How does a small protein hold a surface that mixes charge with grease? On the bacterial ribonuclease VapC, the site in question sets arginines and glutamates beside aromatic side chains and exposed backbone. A binder has to cover the oily parts without leaving polar groups stranded.

The target sequence: MTRVFLDTNLFIPARFDAAPAHALARAALNRAERSGEVLRISRQVMREYLAAATRPQAWSAPLPMSRALADLSWMGEAFEVLEDGPHVMDVLARLCGGIPVGGKEVHDANIAATMMAYGERRLLTFNVRDFRRFAAHIEVLDPADVA

The starting design, a 94-residue minibinder: MEERYRELRRRFDDLLENSDDPDKRRKLLRTRKIADKLMRYYEENGPDSTDFEGPGFGPGADALESSPEPTIEDIMSYYFEIIDDLLSHLEAAQ

This is the structural model for those sequences.
């Protein structure tokens, strides 16, 4: 079976029907589920979702925390969750030592490092540009191309 | 609903019996666990319950777009349709 890692920014538009990319995000998730792909996330993705879903959006009010926590519970049941252990940190250190990254870019580097640590190669994200620097290690899939 | 669930369970068990692919097995076991959870909720609360907090972005979330207040039976209908498609896909590749 093929495997795909899902970035946080896929879930936010999928959650909010007023989001500009809502229909596209929903279609990409539904296609992946129907085709039998193994859907993977990380603890980082879960934490980032909790933060983003409870923050005001230009097009929607934030979720109440109780709703965001219920979503998190379902994410842990529906997806394989990759752990953020010492090996991920070792890979992150090597990755950041070899590619120019800094500040908030380290969070994207940690997504890539997590994937590398677990042998994941396919990333589904709307942030195709931000992950281009990691293309030697991961294949970046645009939801518009796979939905 | 109970009859549909029993059919899906039979198909899960047949596929698991005939597969040694770790990724396929993990996907089947995880998906079966979700079906079991939905069926347990249905049995405990009845088909018309609207208290189930499903994911806002998973397969069951499509029920929310079709109804302002989906029941557990509505949510299960959407999920079980997705599961049926998944199981059919895996059976064809067997």
């Amino acid at each position: 079976m093929t495997r795909v890692f899902l970035d946080t920014n896929l879930f936010i538009p999928a959650r909010f029907d007023a989001a500009p990319a809502h229909a596209l995000a929903r279609a990409a998730l539904n296609r992946a589920e129907r085709s039998g792909e193994v859907l993977r996330i990380s603890r980082q993705v879960m934490r980032e979702y909790l933060a983003a879903a409870t923050r005001p959006q230009a097009w929607s009010a934030p979720l109440p925390m109780s709703r965001a926590l219920a979503d998190l519970s379902w994410m842990g049941e529906a997806f394989e969750v990759l752990e953020d252990g010492p090996h991920v940190m070792d890979v992150l250190a090597r990755l950041c030592g070899g590619i120019p990254v800094g500040g908030k870019e380290v969070h994207d580097a940690n997504i890539a490092a997590t994937m590398m640590a677990y042998g994941e190669r396919r990333l589904l994200t709307f942030n195709v540009r931000d992950f281009r620097r990691f293309a030697a290690h991961i294949e970046v899939l645009d939801p518009a191309d796979v939905a | 609903m109970e009859e549909r669930y029993r059919e899906l369970r039979r198909r899960f068990d047949d596929l698991l019996e005939n597969s040694d692919d770790p990724d396929k097995r993990r996907k089947l076991l995880r998906t079966r666990k979700i079906a079991d959870k939905l069926m347990r909720y249905y049995e405990e609360n009845g088909p018309d319950s609207t208290d189930f907090e499903g994911p806002g972005f998973g397969p069951g979330a499509d029920a929310l777009e079709s109804s302002p207040e989906p029941t557990i039976e509505d949510i299960m209908s959407y999920y079980f349709e997705i599961i049926d498609d998944l199981l059919s896909h895996l059976e064809a590749a067997q």

All structures and outcomes here are computed, not measured. Each variant changes the running best, initially the starting design, and is compared with it.

What happens with p.Gly54Glu and p.Ala61Leu?

Result: Predicted affinity is about the same, and neither change is kept. Binder loop position 54 still only grazes the target's Trp74. In helix 3, leucine rests against target Arg15 and Arg26, where alanine hardly reached Arg26, but the added contact brings no evident gain.

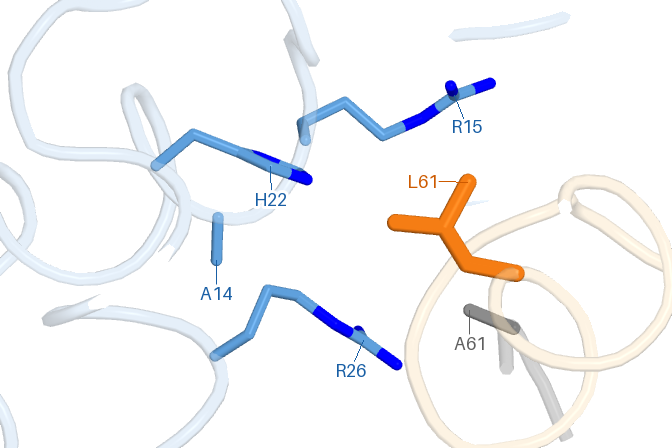
The p.Ala61Leu change near target Arg15 and Arg26, with the old side chain gray, the new one orange and target residues blue. In every panel, a dashed line is a polar contact in that particular model; some don't hold up in repeat predictions, and the text doesn't count them.

How about p.Arg30His with p.Leu90Gln?

Result: This variant is expected to be a much weaker binder, and its pose is uncertain. The binder's Arg30, in helix 2, hydrogen-bonds to the backbone of target Gly76, Glu77 and Phe79, a reach histidine probably cannot match. Binder Leu90 only brushed target Met1, making position 30 the likelier culprit.

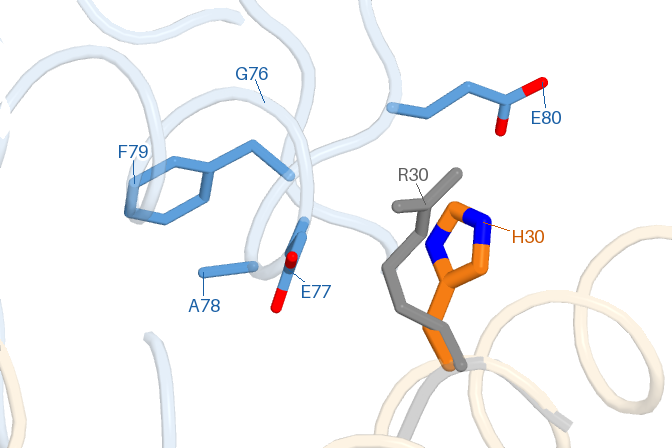
The p.Arg30His change beside target Gly76, Glu77, Phe79 and Glu80.

What do p.Arg26His and p.Lys27Asp do?

Result: They are predicted to diminish binding sharply, leaving no reliable pose. Binder Arg26 formed a salt bridge with target Glu80, while binder Lys27 hydrogen-bonded to the backbone of target Glu37. Trading two positive charges for histidine and an acid plausibly suits these acidic neighbors poorly.

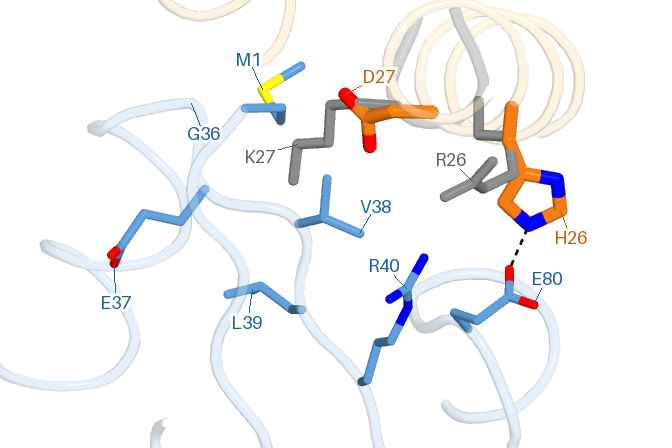
The p.Arg26His and p.Lys27Asp changes near target Met1, Glu37, Arg40 and Glu80.

And p.Ile34Lys with p.Tyr79Leu?

Result: The pair comes out far behind in the prediction and cannot be placed with confidence. Binder Ile34 lay against target Trp74 and Ala78, a nonpolar patch where lysine's charge may be unwelcome. Binder Tyr79 also skimmed that tryptophan, so either change could contribute.

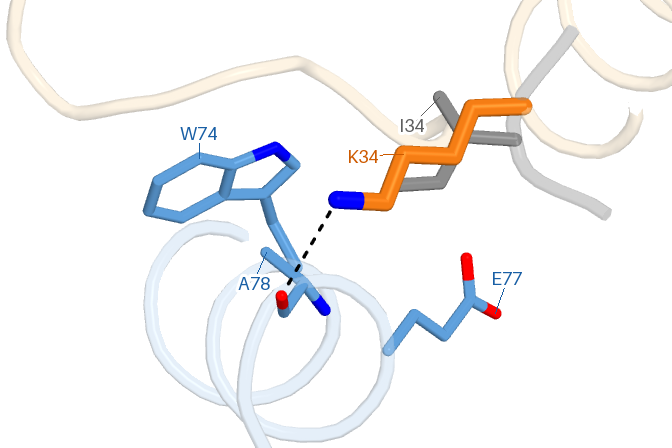
The p.Ile34Lys change beside target Trp74, Glu77 and Ala78.

Where do p.Asp21Glu and p.Phe52Arg lead?

Result: The prediction is essentially level, so the running best stays. These loop changes remove a hydrogen bond to the target's Met1 backbone and the phenyl ring's contact with target Trp74. The pose shifts, and a new salt bridge from binder Asp51 to target Arg67 may help compensate.

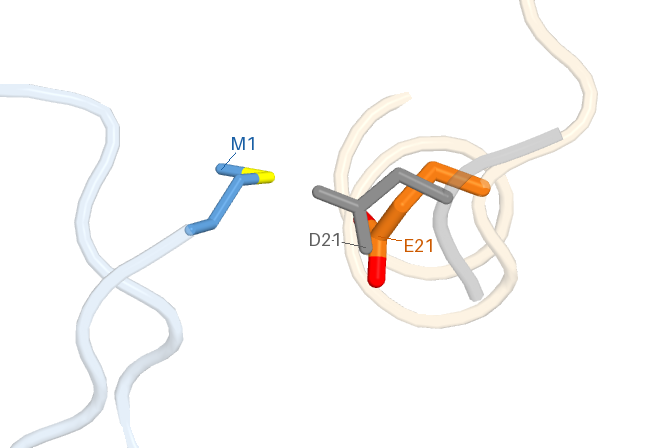
The p.Asp21Glu change next to target Met1.

What about p.Asp21Gln with p.Pro55Tyr?

Result: Predicted binding hardly moves, and the pair is not carried forward. The bond to target Met1 goes again. Binder Pro55 sat against target Trp74, whereas tyrosine merely brushes target Arg67. Neither original contact looks indispensable.

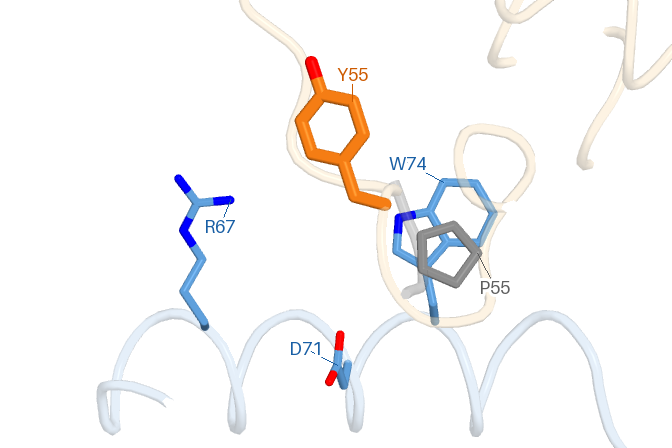
The p.Pro55Tyr change near target Arg67, Asp71 and Trp74.

How do p.Pro59His and p.Leu86Arg fare?

Result: Predicted affinity decreases steeply, with no trustworthy pose. Binder Pro59 touched target Glu33, and Leu86, in binder helix 4, touched target Gly36. Losing proline could loosen the loop, and arginine might be repelled by the target's nearby Arg34, but the effects cannot be separated.

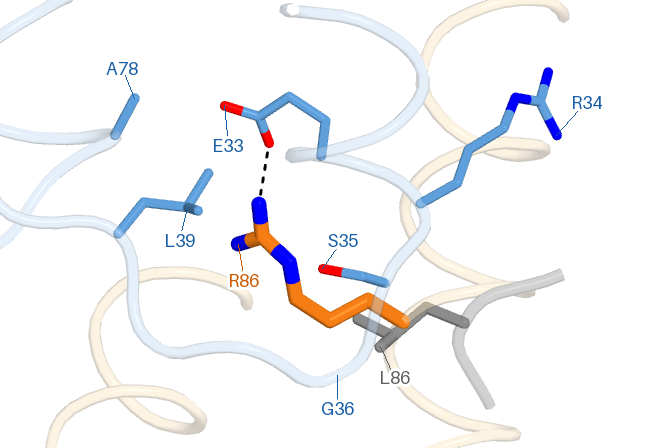
The p.Leu86Arg change near target Glu33, Arg34 and Gly36.

What follows from p.Ala61Gly and p.Ile82Phe?

Result: This variant is expected to be a stronger binder and becomes the running best. In binder helix 4, Phe82 meets target Glu33 and Arg34 as isoleucine did, perhaps covering their aliphatic stems more fully. Binder Gly61, like alanine, scarcely reaches target Arg26. Elsewhere, binder Phe57 trades contact with target Ala14 for Leu29. Neither change can claim the gain alone.

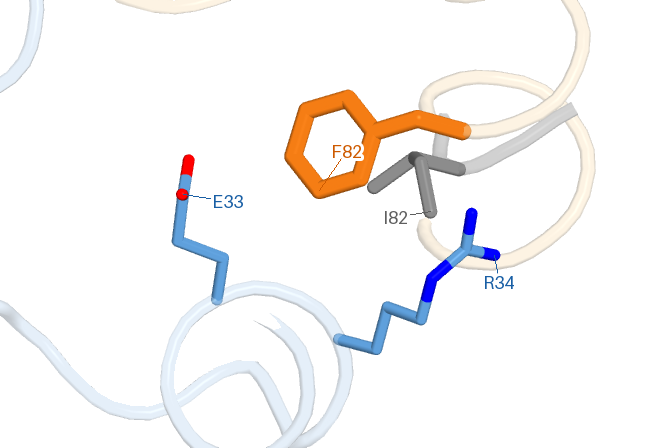
The p.Ile82Phe change beside target Glu33 and Arg34.

What is the effect of p.Asp23Ser with p.Leu86Met?

Result: A large drop in affinity is predicted. Binder Asp23, in helix 2, formed a salt bridge with target Arg3, which short, neutral serine cannot replace. Binder position 86 makes only glancing contact before and after, so the missing charge is the more likely explanation.

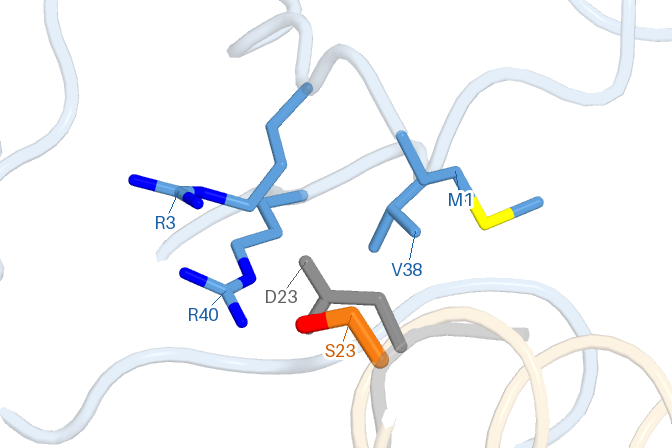
The p.Asp23Ser change near target Met1, Arg3, Val38 and Arg40.

How does the design respond to p.Thr31Lys and p.Asp62Glu?

Result: It comes out ahead in the prediction, and both changes join the running best. Binder Thr31 had no steady partner, but lysine reaches from helix 2 to form a salt bridge with target Glu33 and a hydrogen bond to the Ala78 backbone. Binder position 62 gives up its salt bridge to target Arg26 and its bond to Asn30. The lysine's gains may outweigh those losses, though it was not tested alone.

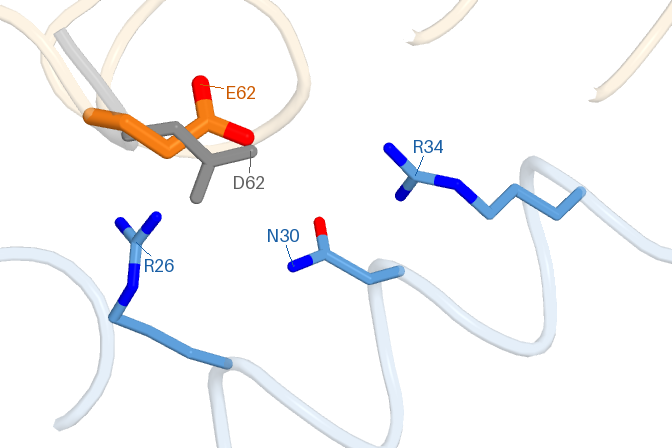
The p.Asp62Glu change near target Arg26, Asn30 and Arg34.

What comes of p.Gly58Tyr and p.Phe82Glu?

Result: The pair is predicted to diminish binding greatly, despite a backbone hydrogen bond from binder Tyr58 to target Arg26. Binder Glu82 loses the ring's contact with target Arg34 and sits against Glu33, where like charges may repel. Replacing glycine could also strain the binder's loop.

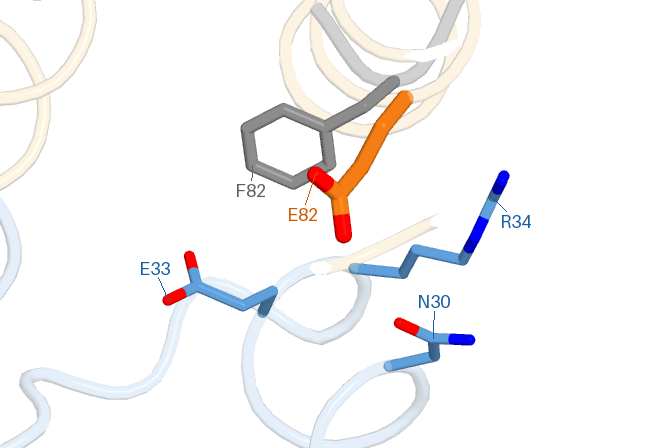
The p.Phe82Glu change near target Asn30, Glu33 and Arg34.

What if the changes are p.Lys31Asn and p.Glu65Tyr?

Result: Expected binding is far weaker. Binder Asn31 loses lysine's links to target Glu33 and Ala78. In binder helix 3, Tyr65 bonds to the backbone of target Ala14 and Arg15 but abandons glutamate's salt bridge with target Arg26. The new bonds apparently do not repay the lost charge pairs.

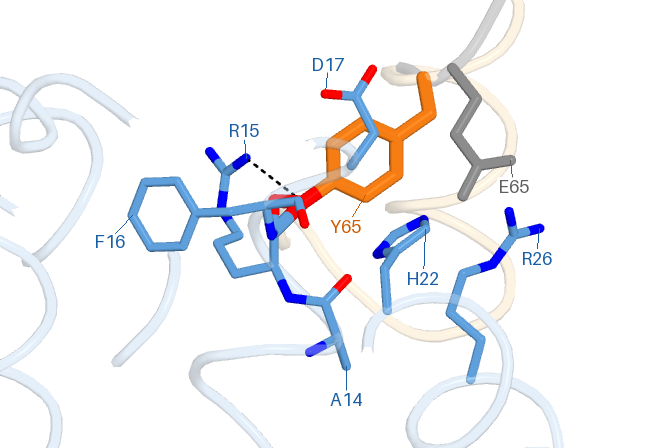
The p.Glu65Tyr change among target Ala14, Arg15, Asp17, His22 and Arg26.

How do p.Phe52Val and p.Phe57Met compare?

Result: They land far behind in the prediction, without a dependable pose. The binder loop's Phe57 nestled among target Phe11, Leu29, Tyr49 and Met75, a largely hydrophobic pocket that flexible methionine may fill less well. Binder Phe52 also leaves target Trp74, but that loss was tolerated with arginine, so suspicion falls mainly on position 57.

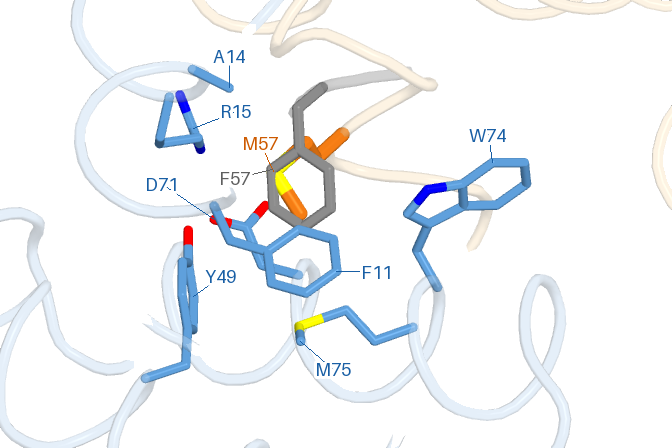
The p.Phe57Met change among target Phe11, Arg15, Tyr49 and Met75.

What happens with p.Asp23Met and p.Phe82Arg?

Result: Affinity is predicted to decrease heavily, and the pose is unresolved. Methionine cannot keep binder Asp23's salt bridges to target Arg3 and Arg40. Arginine at binder position 82 would replace a ring with a positive charge beside target Arg34. Either could hurt.

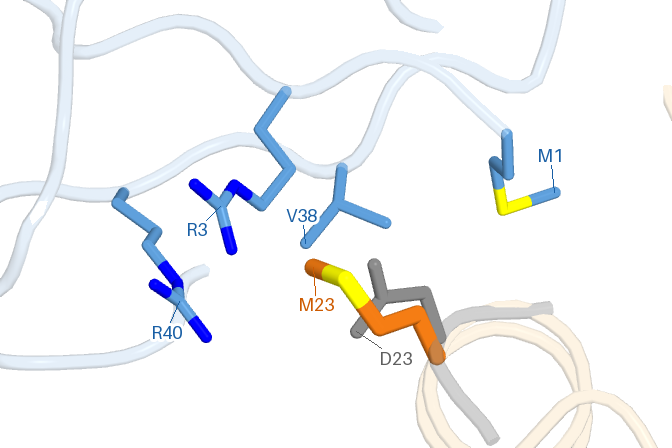
The p.Asp23Met change near target Met1, Arg3, Val38 and Arg40.

And p.Lys27Arg with p.Phe52Glu?

Result: A much weaker binder is expected, its placement in doubt. Binder Lys27 bonded to the backbone of target Glu33 and Glu37, where arginine's broader tip may fit poorly. Glutamate at binder position 52 would swap the ring against target Trp74 for an acid near a surface already bearing Asp71. The old contacts do not settle the cause.

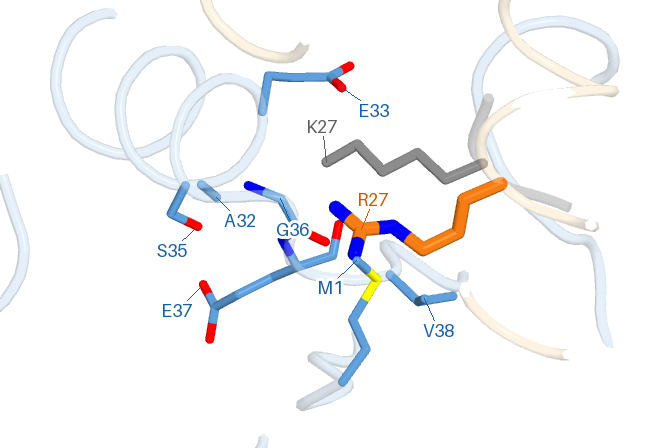
The p.Lys27Arg change, laid onto the earlier design's pose, near target Glu33, Gly36 and Glu37.

What do p.Lys27Leu and p.Glu65Asp bring?

Result: Together they are predicted to boost binding, giving a new running best. Binder Leu27 drops lysine's backbone bonds but stays against target Gly36, suggesting that a nonpolar side chain suffices there. The shorter binder Asp65 keeps the salt bridge to target Arg26 while losing the bond to His22. Binder Ile34 and Tyr79 settle against target Ala78 and Trp74, respectively, yet the contacts only partly explain the gain.

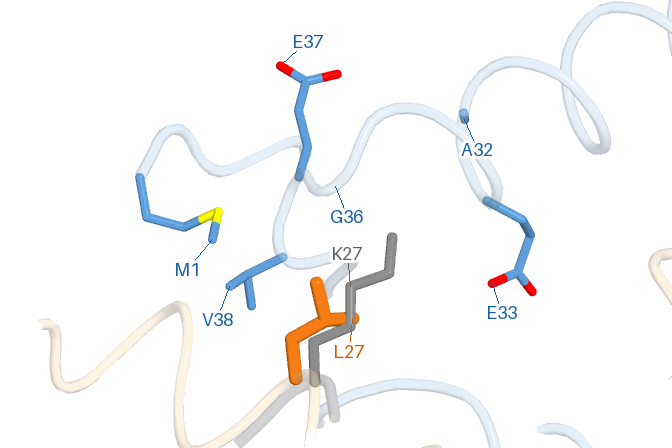
The p.Lys27Leu change near target Glu33, Gly36 and Glu37.

How about p.Arg40Asn with p.Asp85Val?

Result: Predicted affinity holds roughly steady, and the running best stands. Binder position 40 has no stable target contact either way. In binder helix 4, Val85 replaces a salt bridge to target Arg34 with nonpolar contact, so that charge pair appears replaceable.

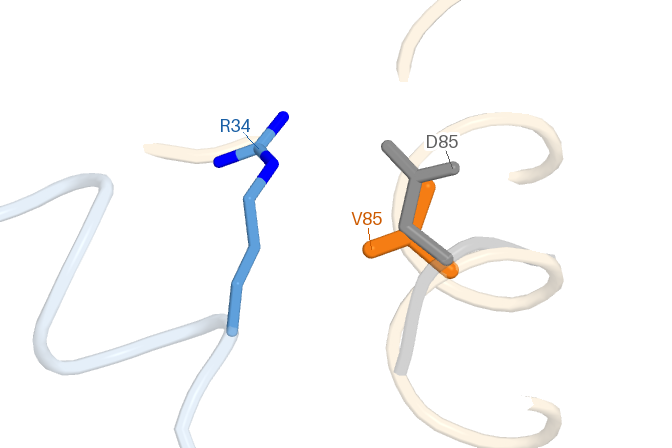
The p.Asp85Val change beside target Arg34.

The best design overall carries p.Lys27Leu, p.Thr31Lys, p.Ala61Gly, p.Asp62Glu, p.Glu65Asp and p.Ile82Phe. It has a confidently modelled interface and is expected to be a much stronger binder than the starting design.

Its sequence: MEERYRELRRRFDDLLENSDDPDKRRLLLRKRKIADKLMRYYEENGPDSTDFEGPGFGPGGEALDSSPEPTIEDIMSYYFEFIDDLLSHLEAAQ

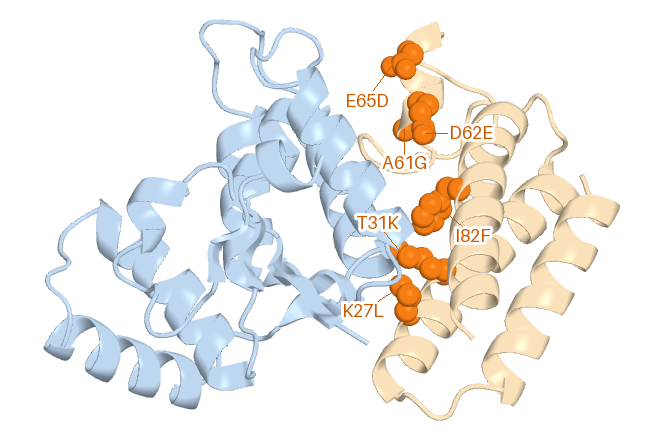
The final complex, with the target pale blue, the binder pale orange and side chains that differ from the start as orange spheres.

So what does VapC want? Every change came paired, so single positions are judged by inference. The predictions favor a hydrophobic framework on the binder: Phe57 in the pocket around target Phe11, Tyr49 and Met75, Ile34 against target Trp74 and Ala78, and Phe82 across target Glu33 and Arg34, with Leu27 against target Gly36.

Around it, they favor matched charges. Binder Arg30 reaches the target backbone at Glu77 and Phe79, binder Arg26 pairs with target Glu80, and binder Lys31 with target Glu33. Acids at binder positions 23 and 65 face target Arg3 and Arg26, respectively.

The predictions leave more freedom at binder positions 21, 40, 54, 55, 61 and 85. They argue against neutralizing Asp23, shortening Arg30 or Lys31, removing the ring at 57, or putting a charge at 34 or 82.